Designing a nanobody against an RNA-binding S4 domain-containing protein

The target was an RNA-binding S4 domain-containing protein from Actinomycetes, or possibly one domain of it: MSEIQDVPVRLPVKLGQFLKLSGLVDSGSEASDLIASGDVDVDGELETRRGRQLHGGEIVTVTTDAWEARGRVVDASA

The starting nanobody, numbered sequentially like the target: EVQLVESGGGLVQPGGSLTLSCAASGFTSSKDFMAWYRQAPGKKRELVAGIFKDGVIIYDDSVKGRFTISRDNAKNSVYLQMNSLRAEDTAVYYCARYIELDDDDYVPVWGQGTLVTVSS

Structure prediction before any mutation:
């Protein structure tokens, strides 16, 4: 059973920034590689642009050969 | 060259308290976001608490009301006061510092981590 981590962030936030802020990536700027490789969905839709803007409520899923993690975009100022 | 040094980790009983400290050397920016993350065995690293350059503070729901993040700009340091600790708080805690979060071209700086173990 996958847990969805609520990730409070300042909105709007770009997908690459969200992955780094959430801790979903293990190190550094790995987020760009995951996004470009097609390992990242936003609300079940494949997204390959690290600049995709997120506005609150989206579920971002990272799926690799070894693991899966999910974060929900939550408005930090709400 | 920026370096982050965490301290304050250790072994504590459930219900206990610890204060984590993170000191940065050689760098201060009014634009940075400073945060604490943790990684428990078998889990991905997760955000625990963060403080934005304008003073806005965020917490993961699991620690809200128990943990308090604070910043001392004169000492170039960030702190995490952890109260009412539980076994599920056991993790390696990492300090992170980000420069400007509006764009994908920023680079995070991570500390080496400090182990917090909550066990009876």
């Amino acid at each position: 059973m996958s847990e969805i981590q609520d990730v409070p962030v300042r909105l709007p936030v770009k997908l690459g920034q969200f992955l780094k802020l959430s801790g979903l990536v293990d190190s550094g700027s790995e987020a760009s590689d995951l996004i470009a490789s097609g390992d990242v969905d936003v609300d079940g839709e494949l997204e390959t642009r690290r600049g995709r803007q997120l506005h609150g409520g989206e579920i971002v899923t990272v799926t690799t050969d070894a693991w899966e993690a999910r974060g929900r975009v939550v408005d930090a100022s709400a | 060259e920026v370096q982050l040094v965490e301290s304050g980790g250790g072994l504590v009983q459930p219900g206990g308290s610890l204060t984590l400290s993170c000191a940065a050397s050689g760098f201060t920016s009014s634009k940075d976001f400073m945060a604490w993350y943790r990684q428990a065995p078998g889990k991905k690293r997760e955000l625990v608490a963060g403080i934005f350059k304008d003073g806005v503070i965020i917490y993961d729901d699991s620690v809200k009301g128990r943990f308090t993040i604070s910043r001392d700009n004169a000492k170039n340091s960030v702190y995490l006061q952890m109260n009412s600790l539980r076994a599920e708080d056991t993790a390696v805690y990492y300090c992170a510092r980000y420069i400007e979060l509006d764009d994908d071209d920023y680079v995070p700086v991570w500390g080496q981590g400090t182990l917090v173990t909550v066990s009876s």

All structures and binding effects here were predicted by computation, not measured in experiments.

Trial 1 made the mutation F52N in the binder's CDR2, where the phenylalanine lay against target R10. For this variant, we would expect binding far weaker than that of the starting design, which remained the reference. No reliable placement on the target emerged, so the new contacts were unknown. Small, polar asparagine probably could not replace the broad face that a ring offers an arginine.

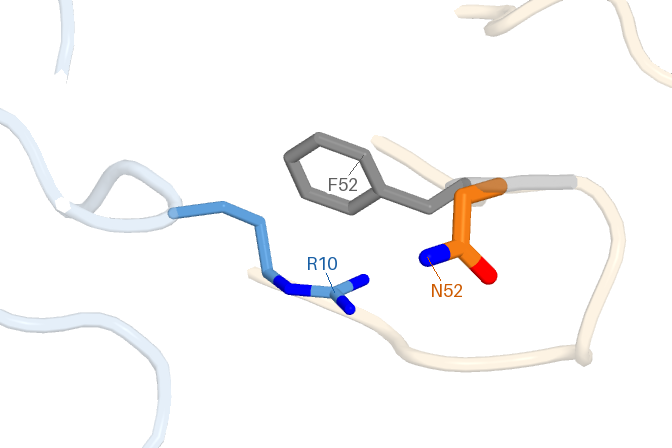
F52N laid onto the earlier design's pose near target R10, with the old side chain gray, the new one orange and target residues blue. These views use one predicted model apiece and draw its polar contacts as dashes; the discussion ignores those that don't recur across predictions.

Trial 2 tested I58W in CDR2, where the isoleucine touched target P8 and A76. Our calculations indicated that I58W favored complex formation, and the variant became the reference. The tryptophan rested on target D6 and P8, while binder F52 added contacts with P8 and A76. Binder D105 gained a hydrogen bond to target Q17, although binder Y37 lost its packing on target L21. The larger ring probably helped CDR2 cover this target strand more fully.

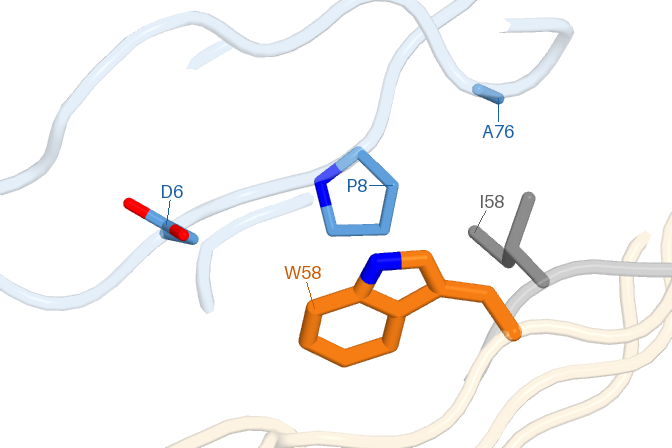
I58W with target D6, P8 and A76.

Trial 3 introduced E100Y in CDR3, at a glutamate with no steady target contact. The mutation was classified as neutral for predicted affinity and was not kept. The tyrosine found no lasting partner either, which probably explained why trading a charge for a ring mattered so little in this design.

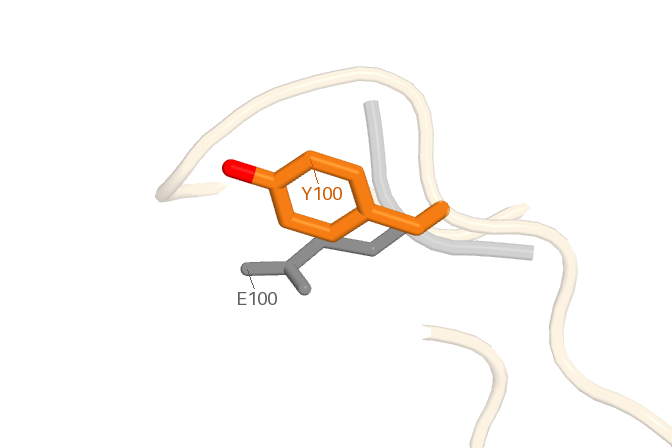
E100Y, with no target residue close enough to be drawn.

Trial 4 made F52R, replacing the binder ring that now touched target P8, R10 and A76. We would expect this variant to bind far more weakly than the reference. As with asparagine, the complex could not be modelled with confidence. Losing the aromatic surface was the likely common cause, and a positive charge beside target R10 may have added repulsion.

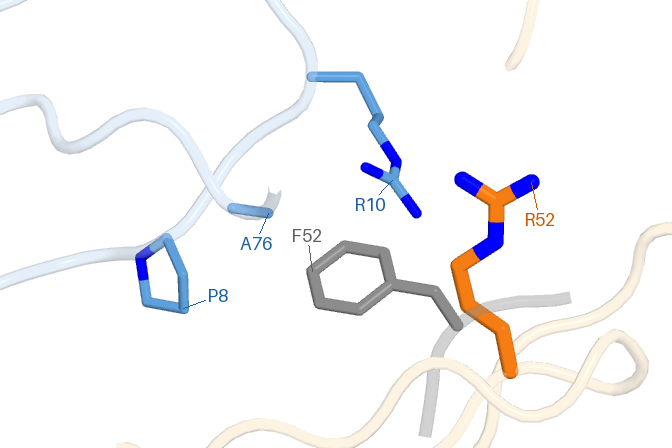
F52R laid onto the earlier design's pose, with target P8, R10 and A76.

Trial 5 tested F52Y, adding a hydroxyl to the same ring against target P8, R10 and A76. The calculations indicated that this disfavored complex formation. The tyrosine kept R10 and A76 but exchanged packing on P8 for a hydrogen bond to its backbone. Binder W58 lost target D6, while the backbone of binder D104 bonded to target Q17. Keeping a ring apparently limited the damage, but the site seemed to prefer one without a polar tip.

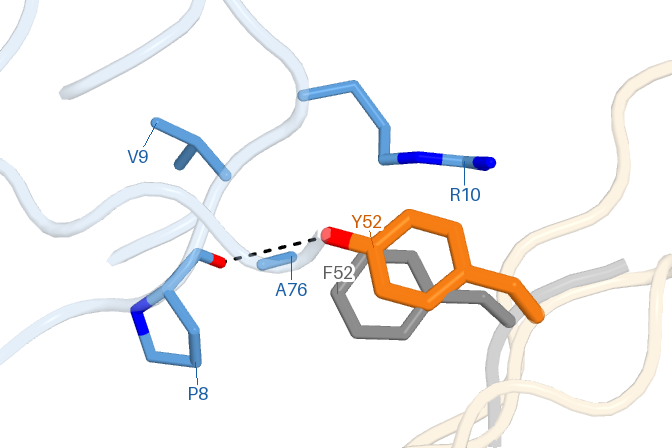
F52Y with target P8, V9, R10 and A76.

Trial 6 introduced D104H in CDR3, where the aspartate only grazed target Q17. The prediction classed it as affinity-neutral, and the reference stayed unchanged. The histidine formed a backbone hydrogen bond with Q17. Such a bond needs no particular side chain, so the histidine ring itself probably contributed little.

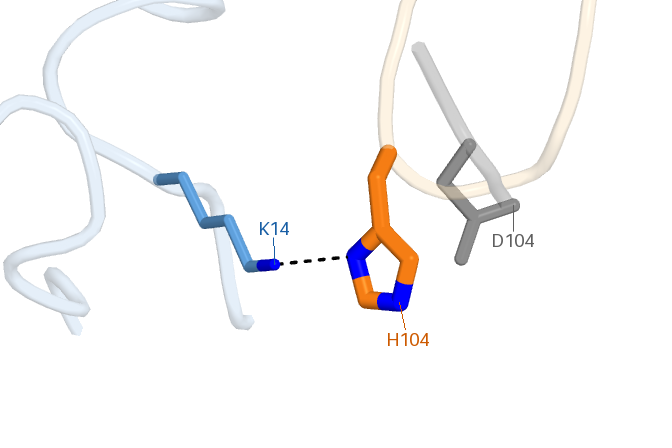
D104H near target K14, with the old binder laid onto the new pose.

Trial 7 made V107D at a CDR3 valine that had no persistent contact with the target. For this variant, we would expect stronger binding than for the reference, and V107D was carried forward alongside I58W. The aspartate formed a salt bridge with target K20 and a hydrogen bond to the backbone of target G28, while binder D105 lost its bond to target Q17. A carboxylate probably suited this spot because it could pair with both a lysine and a backbone amide.

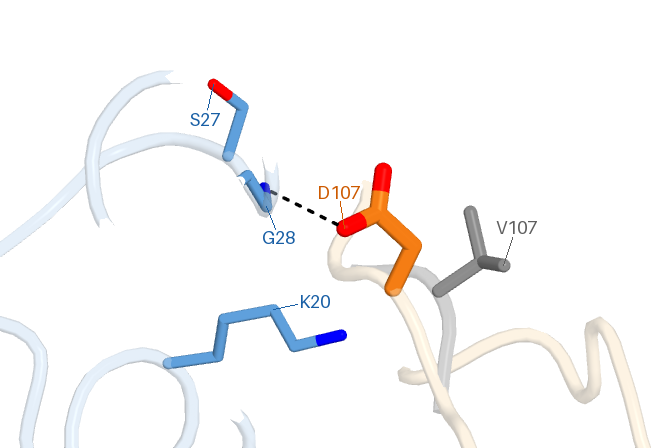
V107D with target K20, S27 and G28.

Trial 8 tested D105Y in CDR3, where the aspartate made a salt bridge with target K20 in the new reference. By our calculations, the mutation made complex formation less favorable. The tyrosine lay against target Q17 and made a backbone hydrogen bond with K20, but the salt bridge was gone. Binder Y106 also lost its hold on Q17, and binder W110 its packing on target D26. The new ring apparently did not repay the lost charge pair and the disturbance to its neighbors.

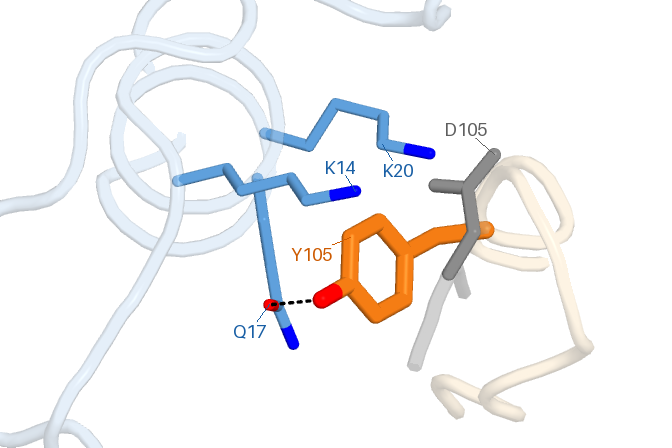
D105Y with target K14, Q17 and K20.

Trial 9 introduced Y98R in CDR3, where the tyrosine touched the target helix at K20 and L21 and hydrogen-bonded to the K20 backbone. This mutation was predicted to be strongly affinity-reducing. The arginine retained only L21. Binder D105 and Y106 lost contacts with target K20 and Q17, respectively, although binder D104 gained a salt bridge with target R50. A flexible, positive side chain was probably a poor substitute for a ring lying against a lysine.

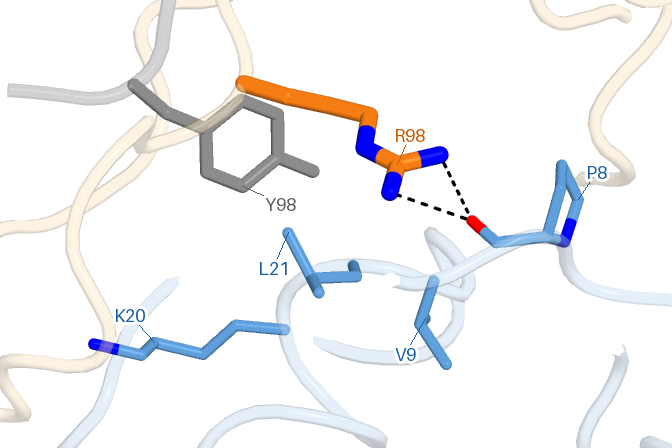
Y98R with target P8, V9, K20 and L21.

Trial 10 made W58Y, changing the CDR2 tryptophan that covered target D6 and P8. We would expect much weaker binding from this variant than from the reference. The tyrosine reached only P8, and losses elsewhere included the contact of binder E46 with target Q5 and the salt bridge from binder D105 to target K20. Since isoleucine had also missed D6, the breadth of tryptophan seemed to matter more than simply being aromatic or hydrophobic.

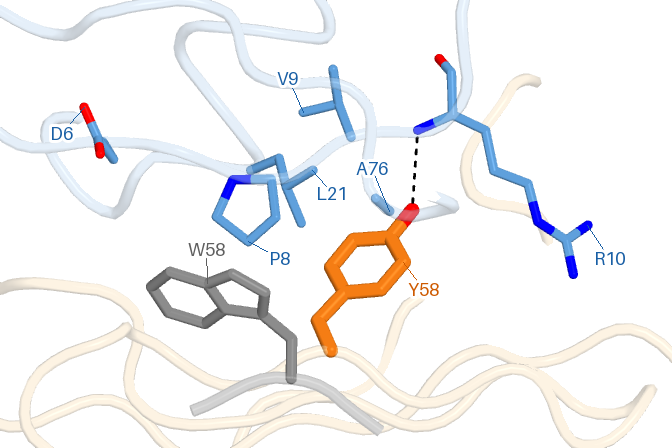
W58Y with target D6, P8, V9, R10, L21 and A76.

Trial 11 tested D105W, again replacing the binder aspartate paired with target K20. Our calculations indicated that D105W disfavored complex formation. The tryptophan touched target Q17 and L21 and made a backbone hydrogen bond with K20, while binder Y106 lost its contacts with both Q17 and K20. Two aromatic residues had now behaved alike here, suggesting that a bulky ring gave up a useful charge and took over its neighbor's contacts.

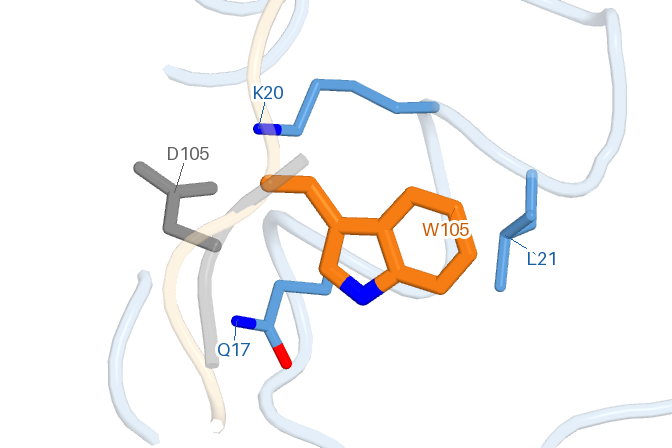
D105W with target Q17, K20 and L21.

Trial 12 introduced P108L in CDR3, where the proline rested on target K20. The mutation fell in the affinity-reducing class by prediction. Leucine still touched K20, but hydrogen bonds were lost between binder Y106 and target Q17 and between binder D107 and target G28. Proline restricts the backbone, so it may have held the loop in a shape that served the residues beside it.

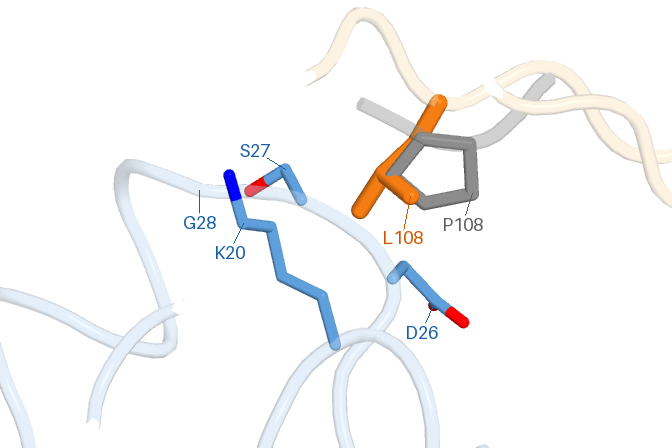
P108L with target K20, D26, S27 and G28.

Trial 13 made Y106L in CDR3, where the tyrosine lay against target Q17 and formed backbone hydrogen bonds with Q17 and K20. Binding was expected to be weaker than that of the reference. Leucine kept only the bond with K20, and binder D105 lost its salt bridge to that lysine. Nearby binder residues picked up other contacts, but these apparently did not make up for the ring's role in seating the loop.

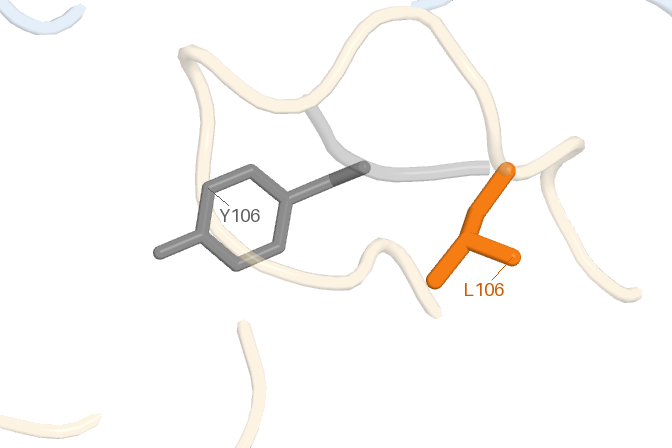
Y106L, with the old binder laid onto the new pose and no target residue near enough to be drawn.

Trial 14 tested D54S in CDR2, where the aspartate formed a salt bridge with target R10. The calculations indicated that the mutation strongly disfavored complex formation. Serine made no steady target contact, and in CDR3, binder D105 lost target K20 while binder Y106 lost target Q17. The charge pair probably helped anchor the nanobody in a way that a short, neutral side chain could not.

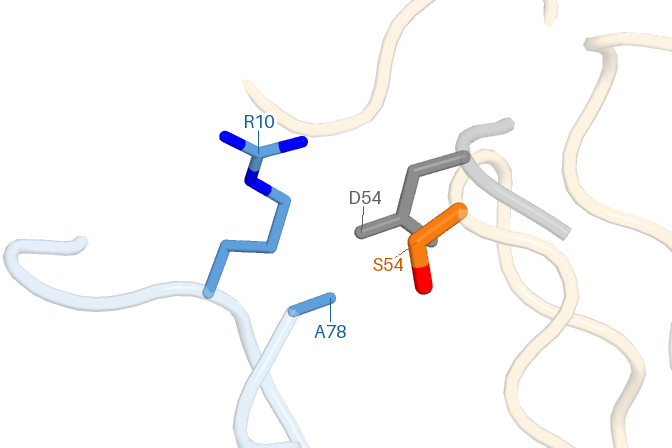
D54S with target R10 and A78.

Trial 15 introduced E100Y into the reference that now carried V107D, where the binder glutamate still lacked a steady target contact. It was classified as enhancing predicted affinity, and the variant became the reference. The tyrosine packed against target R10 and L21 and hydrogen-bonded to the R10 backbone. Among other shifts, binder Y98 moved its hydrogen bond from target K20 to Q17, and binder Y106 lost its backbone bond with Q17. The same mutation had been neutral in trial 3, and the two backgrounds differed only by V107D. That aspartate may have positioned CDR3 so that the ring could reach the target.

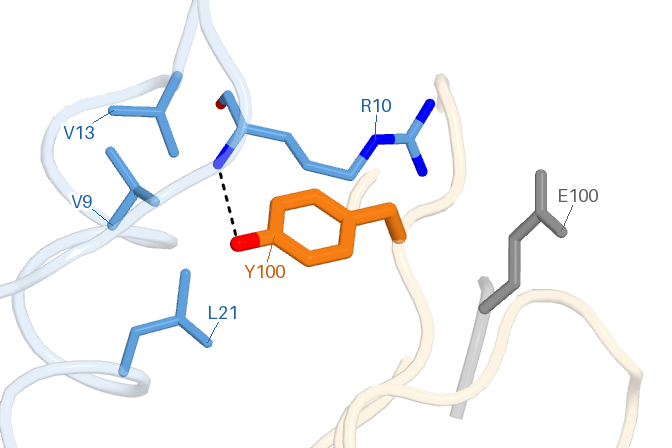
E100Y with target V9, R10, V13 and L21, the old binder laid onto the new pose.

Trial 16 made P108Q at the binder proline that still touched target K20. For this variant, we would expect far weaker binding than for the reference. Glutamine kept that contact and added hydrogen bonds to the backbone of target K20 and S27. However, binder Y100 lost both interactions with target R10, and the bond from binder Y98 returned from target Q17 to K20. As with leucine, freeing the backbone probably reshaped the loop, at a cost greater than the local gains.

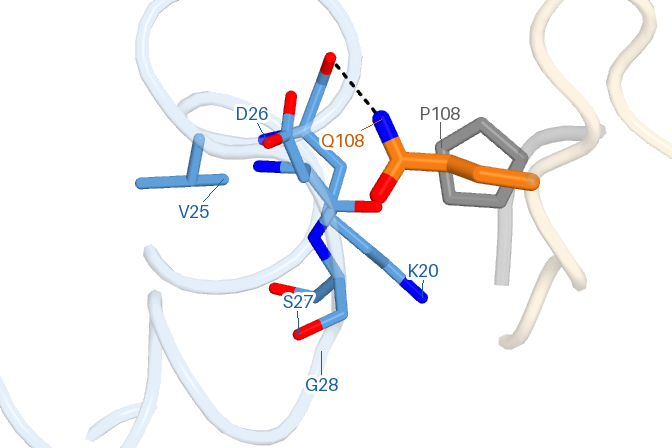
P108Q with target K20, V25, D26, S27 and G28.

Trial 17 tested D104L in CDR3, where the aspartate by now touched target Q17 and formed a salt bridge with target R50. Our calculations indicated that D104L worked against complex formation. Leucine found no steady partner, and binder Y98 lost its hydrogen bond to Q17. Loss of the salt bridge was the likely cause, consistent with histidine having been tolerated in trial 6, when there was no such bridge to lose.

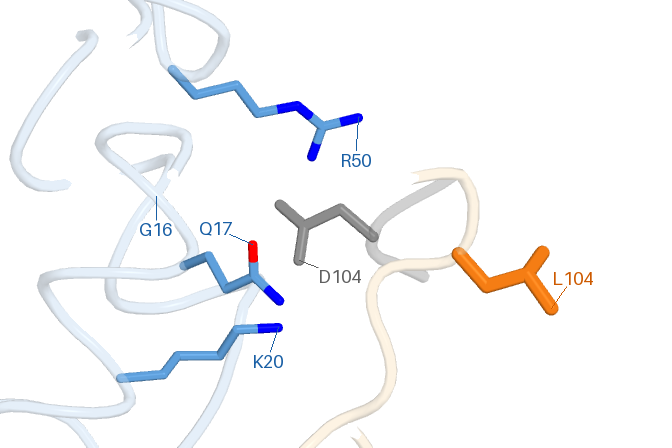
D104L with target G16, Q17, K20 and R50.

The best design overall was the variant from trial 15, carrying I58W, V107D and E100Y. It was predicted to bind far better than the start, and its interface was modelled with confidence.

Its sequence: EVQLVESGGGLVQPGGSLTLSCAASGFTSSKDFMAWYRQAPGKKRELVAGIFKDGVIWYDDSVKGRFTISRDNAKNSVYLQMNSLRAEDTAVYYCARYIYLDDDDYDPVWGQGTLVTVSS

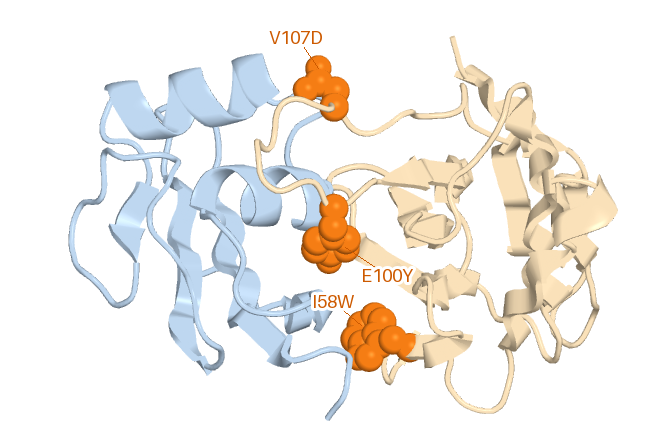
The whole final complex, with the target pale blue, the binder pale orange and the side chains changed by I58W, V107D and E100Y as orange spheres.

Taken together, the predictions favored a binder that laid aromatic rings over the target's D6 to R10 stretch and its helix at K20 and L21. In CDR2, that meant phenylalanine at 52 and tryptophan at 58. In CDR3, it meant tyrosines at 98 and 106, plus one at 100 once D107 was present, with proline at 108 probably holding the loop's shape. Binder F33 and framework residues Y37, K44, R45 and W110 also met the target's L21 to D26 stretch, but their preferences were not tested.

The predictions also favored aspartates at binder positions 54, 104, 105 and 107, each of which paired at some stage with target R10, R50 or K20. Only the salt bridge from binder D104 to target R50 appeared in the final model, so the preference for these residues was better supported than any single pairing. The changes to avoid were removing those acids, adding bulky rings at 105, placing arginine at 52 or 98 beside the target's positive charges, replacing the proline, and making the key rings smaller or more polar.